Refining a nanobody against a nuclear transport factor 2 family protein

A methionine projects from a helix of the target, a nuclear transport factor 2 family protein from a Chloroflexota bacterium, into a largely nonpolar site bound here by a modelled nanobody. Every structure and outcome below reflects a computed view of the interface, not a laboratory measurement.

Target sequence: MTATTALLEAADQFAQDLISNNIAGLMPVFTPVGIGQAMALQAQPDSAEGSESFEIEDQGDNLLHITFRGPESAGGDGTIFTQWVEVEGLWKVDAIGRVE

Starting nanobody: QVQLQESGGGLVQAGGSLRLSCAASGSTSNIYLTGWYRQAPGKQRELVAAITSGGITLYANSVKGRFTISRDNAANTVYLQMNSLKPEDTAVYYCNVQVAVSDIPSPEYWGQGTQVTVSS

A model of the two together, with the target as the first chain:
Amino acid sequence: MTATTALLEAADQFAQDLISNNIAGLMPVFTPVGIGQAMALQAQPDSAEGSESFEIEDQGDNLLHITFRGPESAGGDGTIFTQWVEVEGLWKVDAIGRVE
Amino acid sequence: QVQLQESGGGLVQAGGSLRLSCAASGSTSNIYLTGWYRQAPGKQRELVAAITSGGITLYANSVKGRFTISRDNAANTVYLQMNSLKPEDTAVYYCNVQVAVSDIPSPEYWGQGTQVTVSS
Repeated sequence: MTATTALLEAADQFAQDLISNNIAGLMPVFTPVGIGQAMALQAQPDSAEGSESFEIEDQGDNLLHITFRGPESAGGDGTIFTQWVEVEGLWKVDAIGRVE
Repeated sequence: QVQLQESGGGLVQAGGSLRLSCAASGSTSNIYLTGWYRQAPGKQRELVAAITSGGITLYANSVKGRFTISRDNAANTVYLQMNSLKPEDTAVYYCNVQVAVSDIPSPEYWGQGTQVTVSS
């Protein structure tokens, strides 16, 4: 299944919020399962903060990889996976983690 | 529908302590995430601490070791214990809850805020 335009727009905003460290905007985007994973790992905002750009790669079935590009001083490049679900017309992150 | 009642704010000297309370009422059984946020004049609202229904916590780096979030499920209340307060902690503190609601497109609720002022 190819990601819809709406999903890609939600993921774009999510990545921008990660880069800008907008935690208040990020918290409502997660499902109960997704927020637990994000909080338990405590990694994603710090790994993307200070990045210069990002690329979103559609892995099918609403699984998106987001690769952040940045200077070595901000930790360099890194890739996360995000599994998305649509809840009542809103796209939510149901799983998140690092791609190693 | 969820209503939030915040309390515990006030004026305190640097180094002092305050405990904020966020009491939830209404349809509270579906709350899965409660957070404390703060906003100082001229700054963006920022997350201070959050706790899941499963007990997982998250803290902003600026408050780690000084603030503790906790939950009393019997009272439907979440607390923020704020110790070793600094002038830079001065802000309006807001409680926020998120609910697991499949029928309603509005998954979060905010309190009206409580002022915390830390004098030097």

Residues are numbered sequentially along each chain, not by an antibody scheme. The methionine is target M39, met by the binder's L33 in CDR1 and T52, I56 and L58 in CDR2. Binder framework residues Y37 and L47 rest against target A24 and I23. All substitutions are in the binder, and each design is compared with its parent, the best design so far.

1. The substitutions are Y to K at position 32 and S to A at position 102. Y32, in CDR1, lies against target P32 and I35 and hydrogen-bonds to the backbone of target F30; S102, in CDR3, grazes target E88. The pair is predicted to destabilize the complex greatly. No reliable pose emerges, perhaps because a flexible, charged lysine replaces a ring on a nonpolar surface.

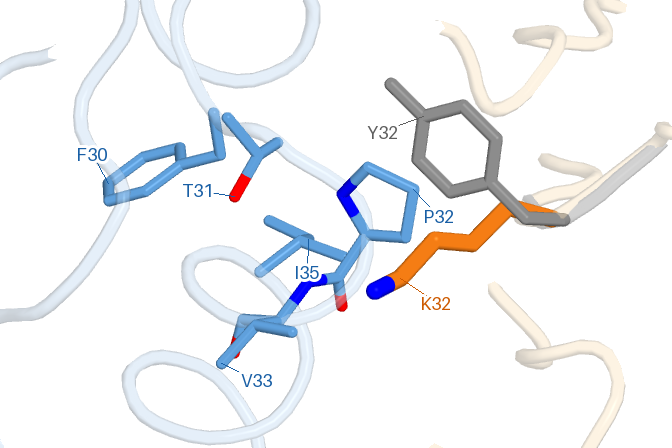
Y to K at position 32 near target F30, P32 and I35, with the old side chain gray, the new one orange and target residues blue, as in all close-ups. Only one of the repeated predictions is pictured each time, with dashes for its possible hydrogen bonds; the text goes by what most predictions agree on, which may be fewer bonds.

2. Y32 is varied again, with Y to F at position 32 and E to I at position 108, where the CDR3 glutamate skims target P28. Predicted binding is up, and this design becomes the parent. F32 gives up the hydrogen bond but keeps target P32 and I35, while I108 settles against target P28. The hydroxyl appears dispensable, and isoleucine plausibly suits a proline ring better than a carboxylate does, though neither substitution is isolated.

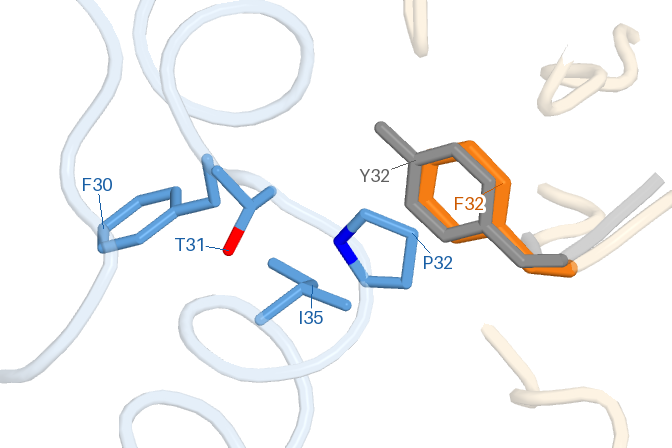
Y to F at position 32, with target F30, P32 and I35.

3. Next come F to V at position 32 and Y to F at position 59. F32 covers target P32 and I35, while Y59, in CDR2, brushes target Q42. Modelled affinity moves sharply downward. The binder's placement becomes uncertain, and valine may be too short to span the patch.

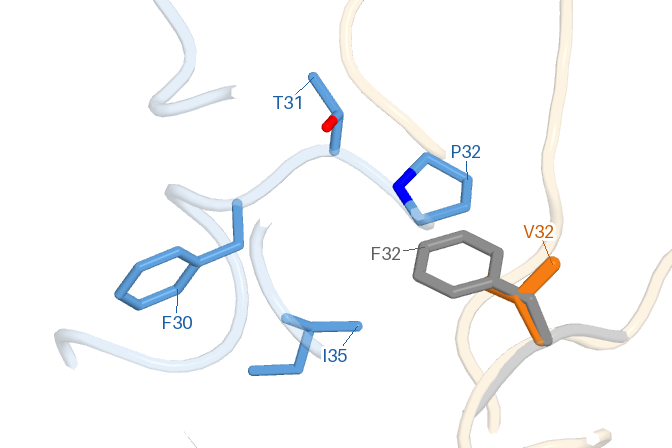
F to V at position 32, with target P32 and I35.

4. This design makes L to F at position 33 and S to R at position 106. L33 sits against target M27 and I35; S106, in CDR3, just reaches target K92. The expectation is much weaker binding. No dependable complex forms in the model: the ring could crowd the helices, or arginine could repel the target lysine.

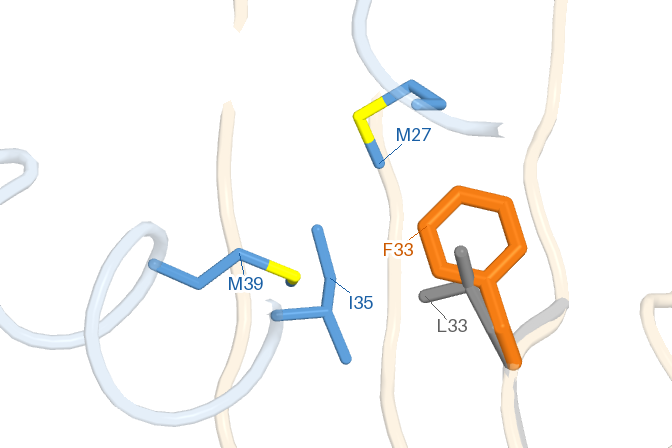
L to F at position 33, with target M27, I35 and M39.

5. Two residues with marginal contacts change, I to Y at position 51 in CDR2, near target M39, and S to Q at position 106, near target K92. The interface is predicted to become far weaker. The pose is unresolved, and such faint contacts do not explain why. Position 51 usually faces a nanobody's core, where tyrosine might not fit.

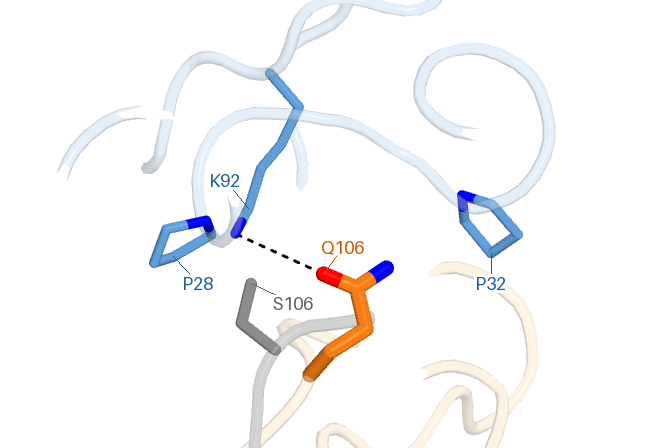
S to Q at position 106, with target P28, P32 and K92.

6. Neighbors in CDR2 change together, T to N at position 57 and L to G at position 58. The backbone of T57 hydrogen-bonds to target Q42, and L58 contacts target M27, M39 and Q42. The computed result is a large loss. No convincing pose remains. Asparagine could in principle keep a backbone bond, so removing the leucine side chain is the likelier cause.

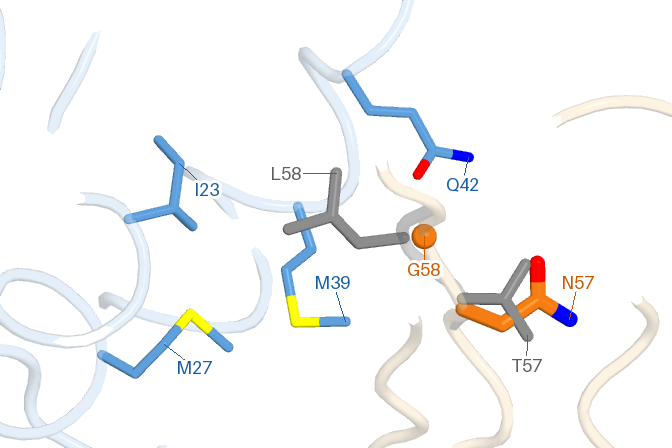
T to N at position 57 and L to G at position 58, with target M27, M39 and Q42.

7. Here the substitutions are L to Y at position 33, which adjoins target M27 and I35, and I to W at position 51, at the fringe of target M39. They are predicted to destabilize the complex severely. The model cannot place the binder with confidence, and either ring may need more room than is available.

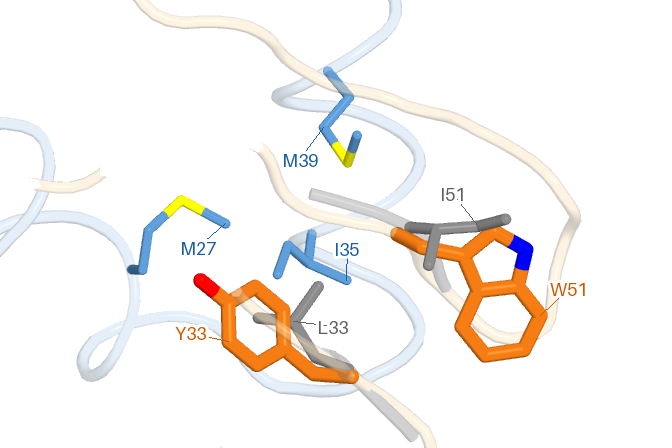
L to Y at position 33 and I to W at position 51, with target M27, I35 and M39.

8. The design combines F to M at position 32, over target P32 and I35, with I to L at position 51, lightly touching target M39. Predicted binding is far down. No clear pose is found, although both residues stay hydrophobic, suggesting that shape matters at one or both positions.

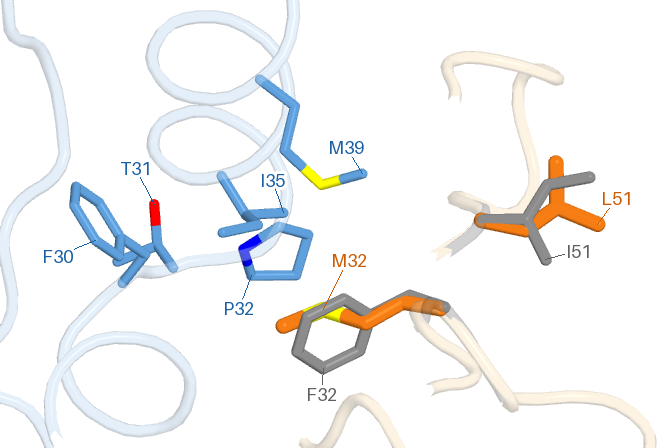
F to M at position 32 and I to L at position 51, with target P32, I35 and M39.

9. Two side chains shrink, I to V at position 56 and I to A at position 108. I56 lies across target G36 and M39, and I108 against target P28. Computed affinity drops steeply. The docking becomes unreliable, possibly because nonpolar contact is trimmed in two places at once.

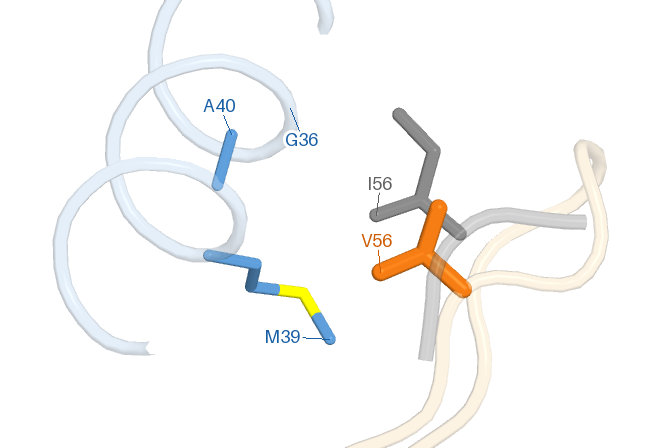
I to V at position 56, with target G36, M39 and A40.

10. The substitutions are T to A at position 52, which contacts target M39, and Y to F at position 59, which grazes target Q42. Binding is expected to stay about the same, and the parent is retained. A52 still meets target M39, while F59 has no lasting target contact. Neither hydroxyl seems essential, which points to V32 as the trouble in design 3.

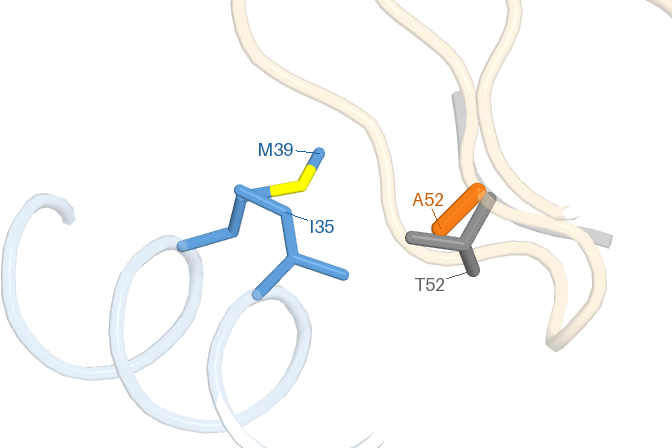
T to A at position 52, with target I35 and M39.

11. This design pairs I to L at position 51, bordering target M39, with L to P at position 58, which meets target M27, M39 and Q42. The modelled interface becomes much weaker. No pose is well supported. Proline, like glycine, lacks leucine's reach and may distort the backbone, although L51 could also contribute.

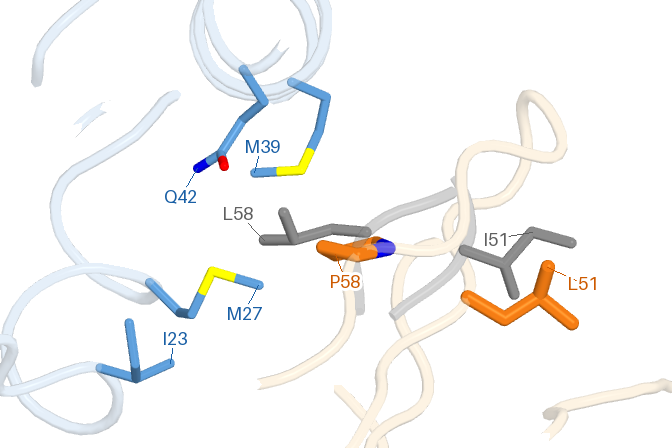
I to L at position 51 and L to P at position 58, with target M27, M39 and Q42.

12. F to M at position 32 returns, now with D to T at position 103 in CDR3. F32 rests on target P32 and I35; D103 skims target E88. The prediction is a heavy loss of binding. The placement is again doubtful. M32 is common to this design and design 8, suggesting that a flexible chain cannot stand in for the flat ring.

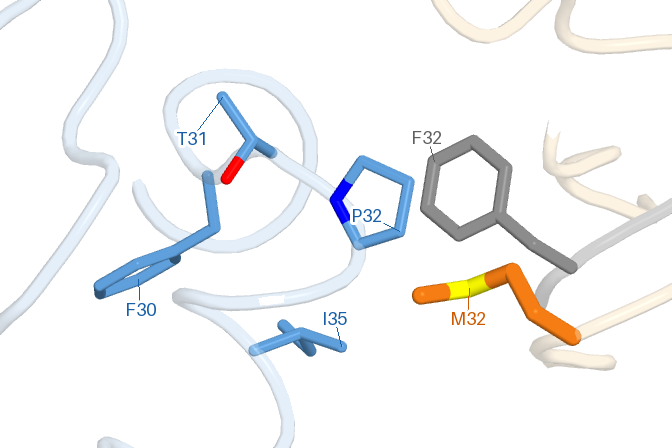
F to M at position 32, with target P32 and I35.

13. Next are L to H at position 33, beside target M27 and I35, and P to K at position 105, a CDR3 residue brushing target V87. The computed complex is strongly destabilized and has no trustworthy pose. Histidine, like phenylalanine and tyrosine, may fit poorly where leucine sits, while losing proline could loosen CDR3.

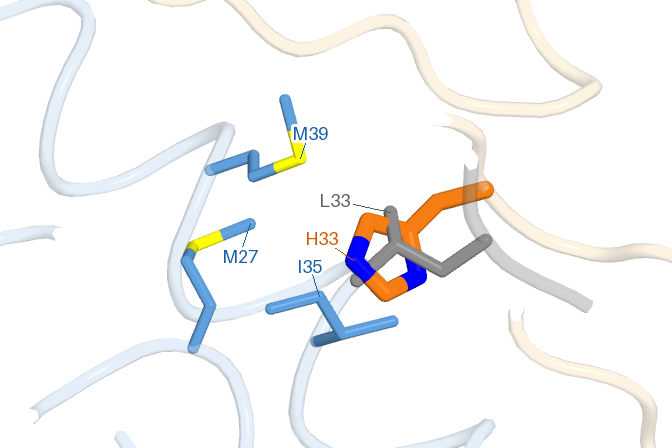
L to H at position 33, with target M27, I35 and M39.

14. The design makes I to W at position 56, against target G36 and M39, and S to T at position 106, just within reach of target K92. Expected binding is sharply down. The model settles on no firm arrangement. Target G36 lets a partner approach the helix closely, perhaps too closely for tryptophan, but T106 is not cleared.

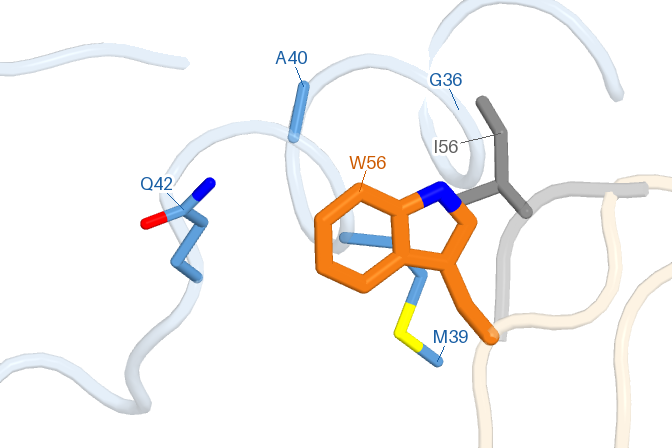
I to W at position 56, with target G36, M39, A40 and Q42.

15. Here F to L at position 32, on target P32 and I35, accompanies Y to R at position 59, at the edge of target Q42. Predicted affinity falls a long way, with no credible pose. Leucine presumably lacks the ring's broad face, though the added charge may also matter.

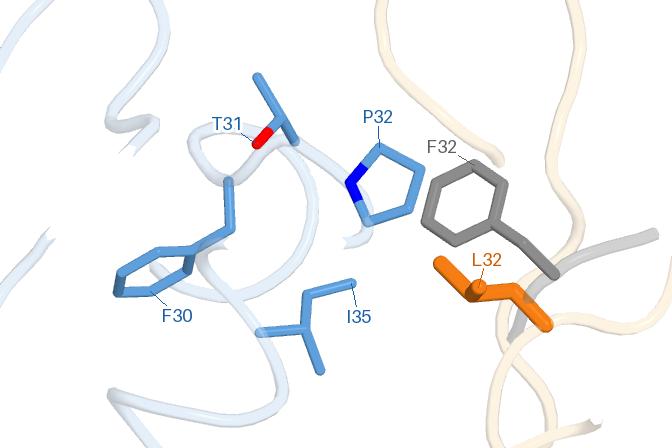
F to L at position 32, with target P32 and I35.

16. CDR3 receives Q to R at position 98 and I to E at position 108. Q98 hydrogen-bonds to the backbone of target M27, and I108 lies against target P28. The pair is expected to weaken binding. R98 loses the hydrogen bond and leans on target P28, with its positive charge close to target K92; E108 makes no persistent contact. Repulsion and both lost interactions may share the blame.

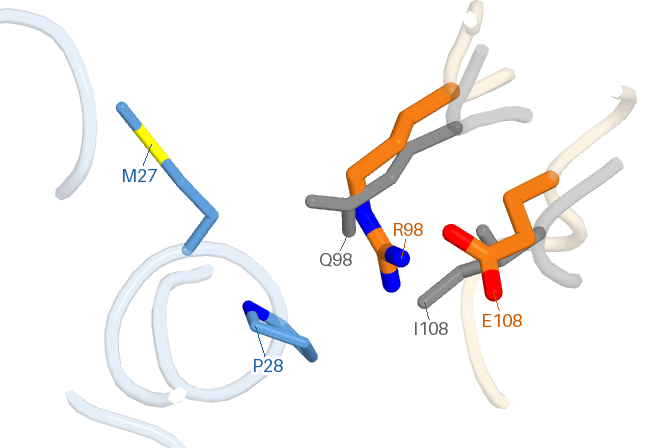
Q to R at position 98 and I to E at position 108, with target M27 and P28.

17. The substitutions are Y to F at position 59, which brushes target Q42, and I to S at position 104, a CDR3 residue grazing target V87 and E88. The interface is predicted to become stronger, and this design is the new parent. F59 has no sustained target contact, and S104 remains peripheral, so their contacts do not explain the gain. Binder P105 now lies against target V87, E88 and L90, hinting that the loop has reseated.

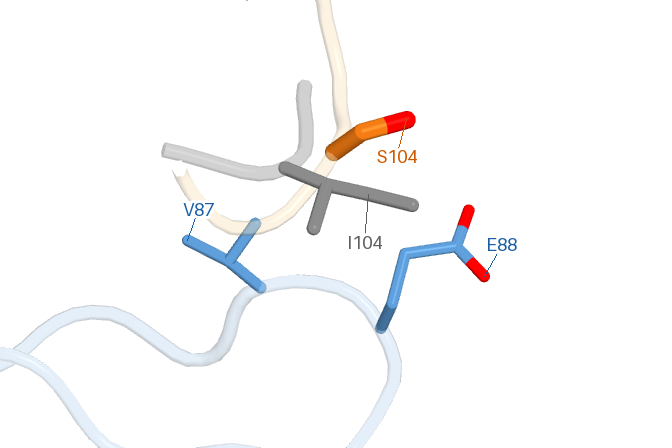
I to S at position 104, with target V87 and E88.

18. This design makes F to G at position 32, over target P32 and I35, and P to I at position 105, against target V87, E88 and L90. The computed outcome is a large loss. No secure pose survives, plausibly because glycine leaves the nonpolar patch bare while isoleucine removes proline's constraint on the loop.

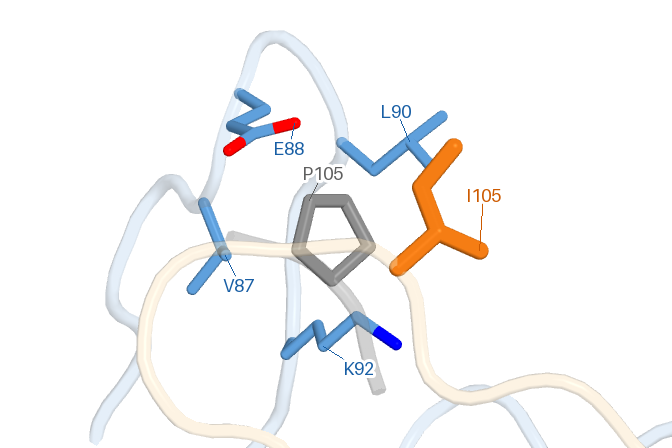
P to I at position 105, with target V87, E88, L90 and K92.

The best design overall is design 17, carrying Y to F at positions 32 and 59, I to S at position 104 and E to I at position 108. It is predicted to bind far better than the start, with moderate confidence in the modelled interface.

Final nanobody: QVQLQESGGGLVQAGGSLRLSCAASGSTSNIFLTGWYRQAPGKQRELVAAITSGGITLFANSVKGRFTISRDNAANTVYLQMNSLKPEDTAVYYCNVQVAVSDSPSPIYWGQGTQVTVSS

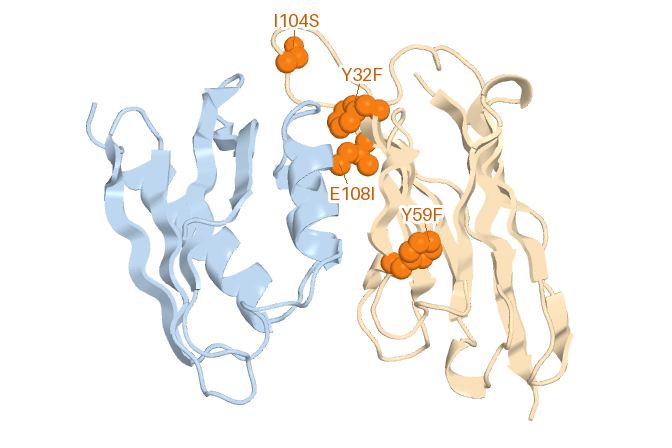
The final complex, with the target pale blue, the binder pale orange and side chains that differ from the start as orange spheres.

The predictions favor a closely fitted, mostly nonpolar binder, although paired substitutions leave individual preferences tentative. Binder position 32 suits an aromatic ring over target P32 and I35, with no hydroxyl needed. Leucines at 33 and 58, isoleucine at 56 and a small residue at 52 surround target M39, while framework Y37 and L47 remain in contact but untested. In CDR3, the models favor glutamine at 98 for the backbone of target M27, isoleucine at 108 for target P28, and proline at 105 for target V87, E88 and L90. They disfavor designs with nonaromatic residues at 32, rings at 33 or 56, glycine or proline at 58, replacements for I51, or positive charge near target K92.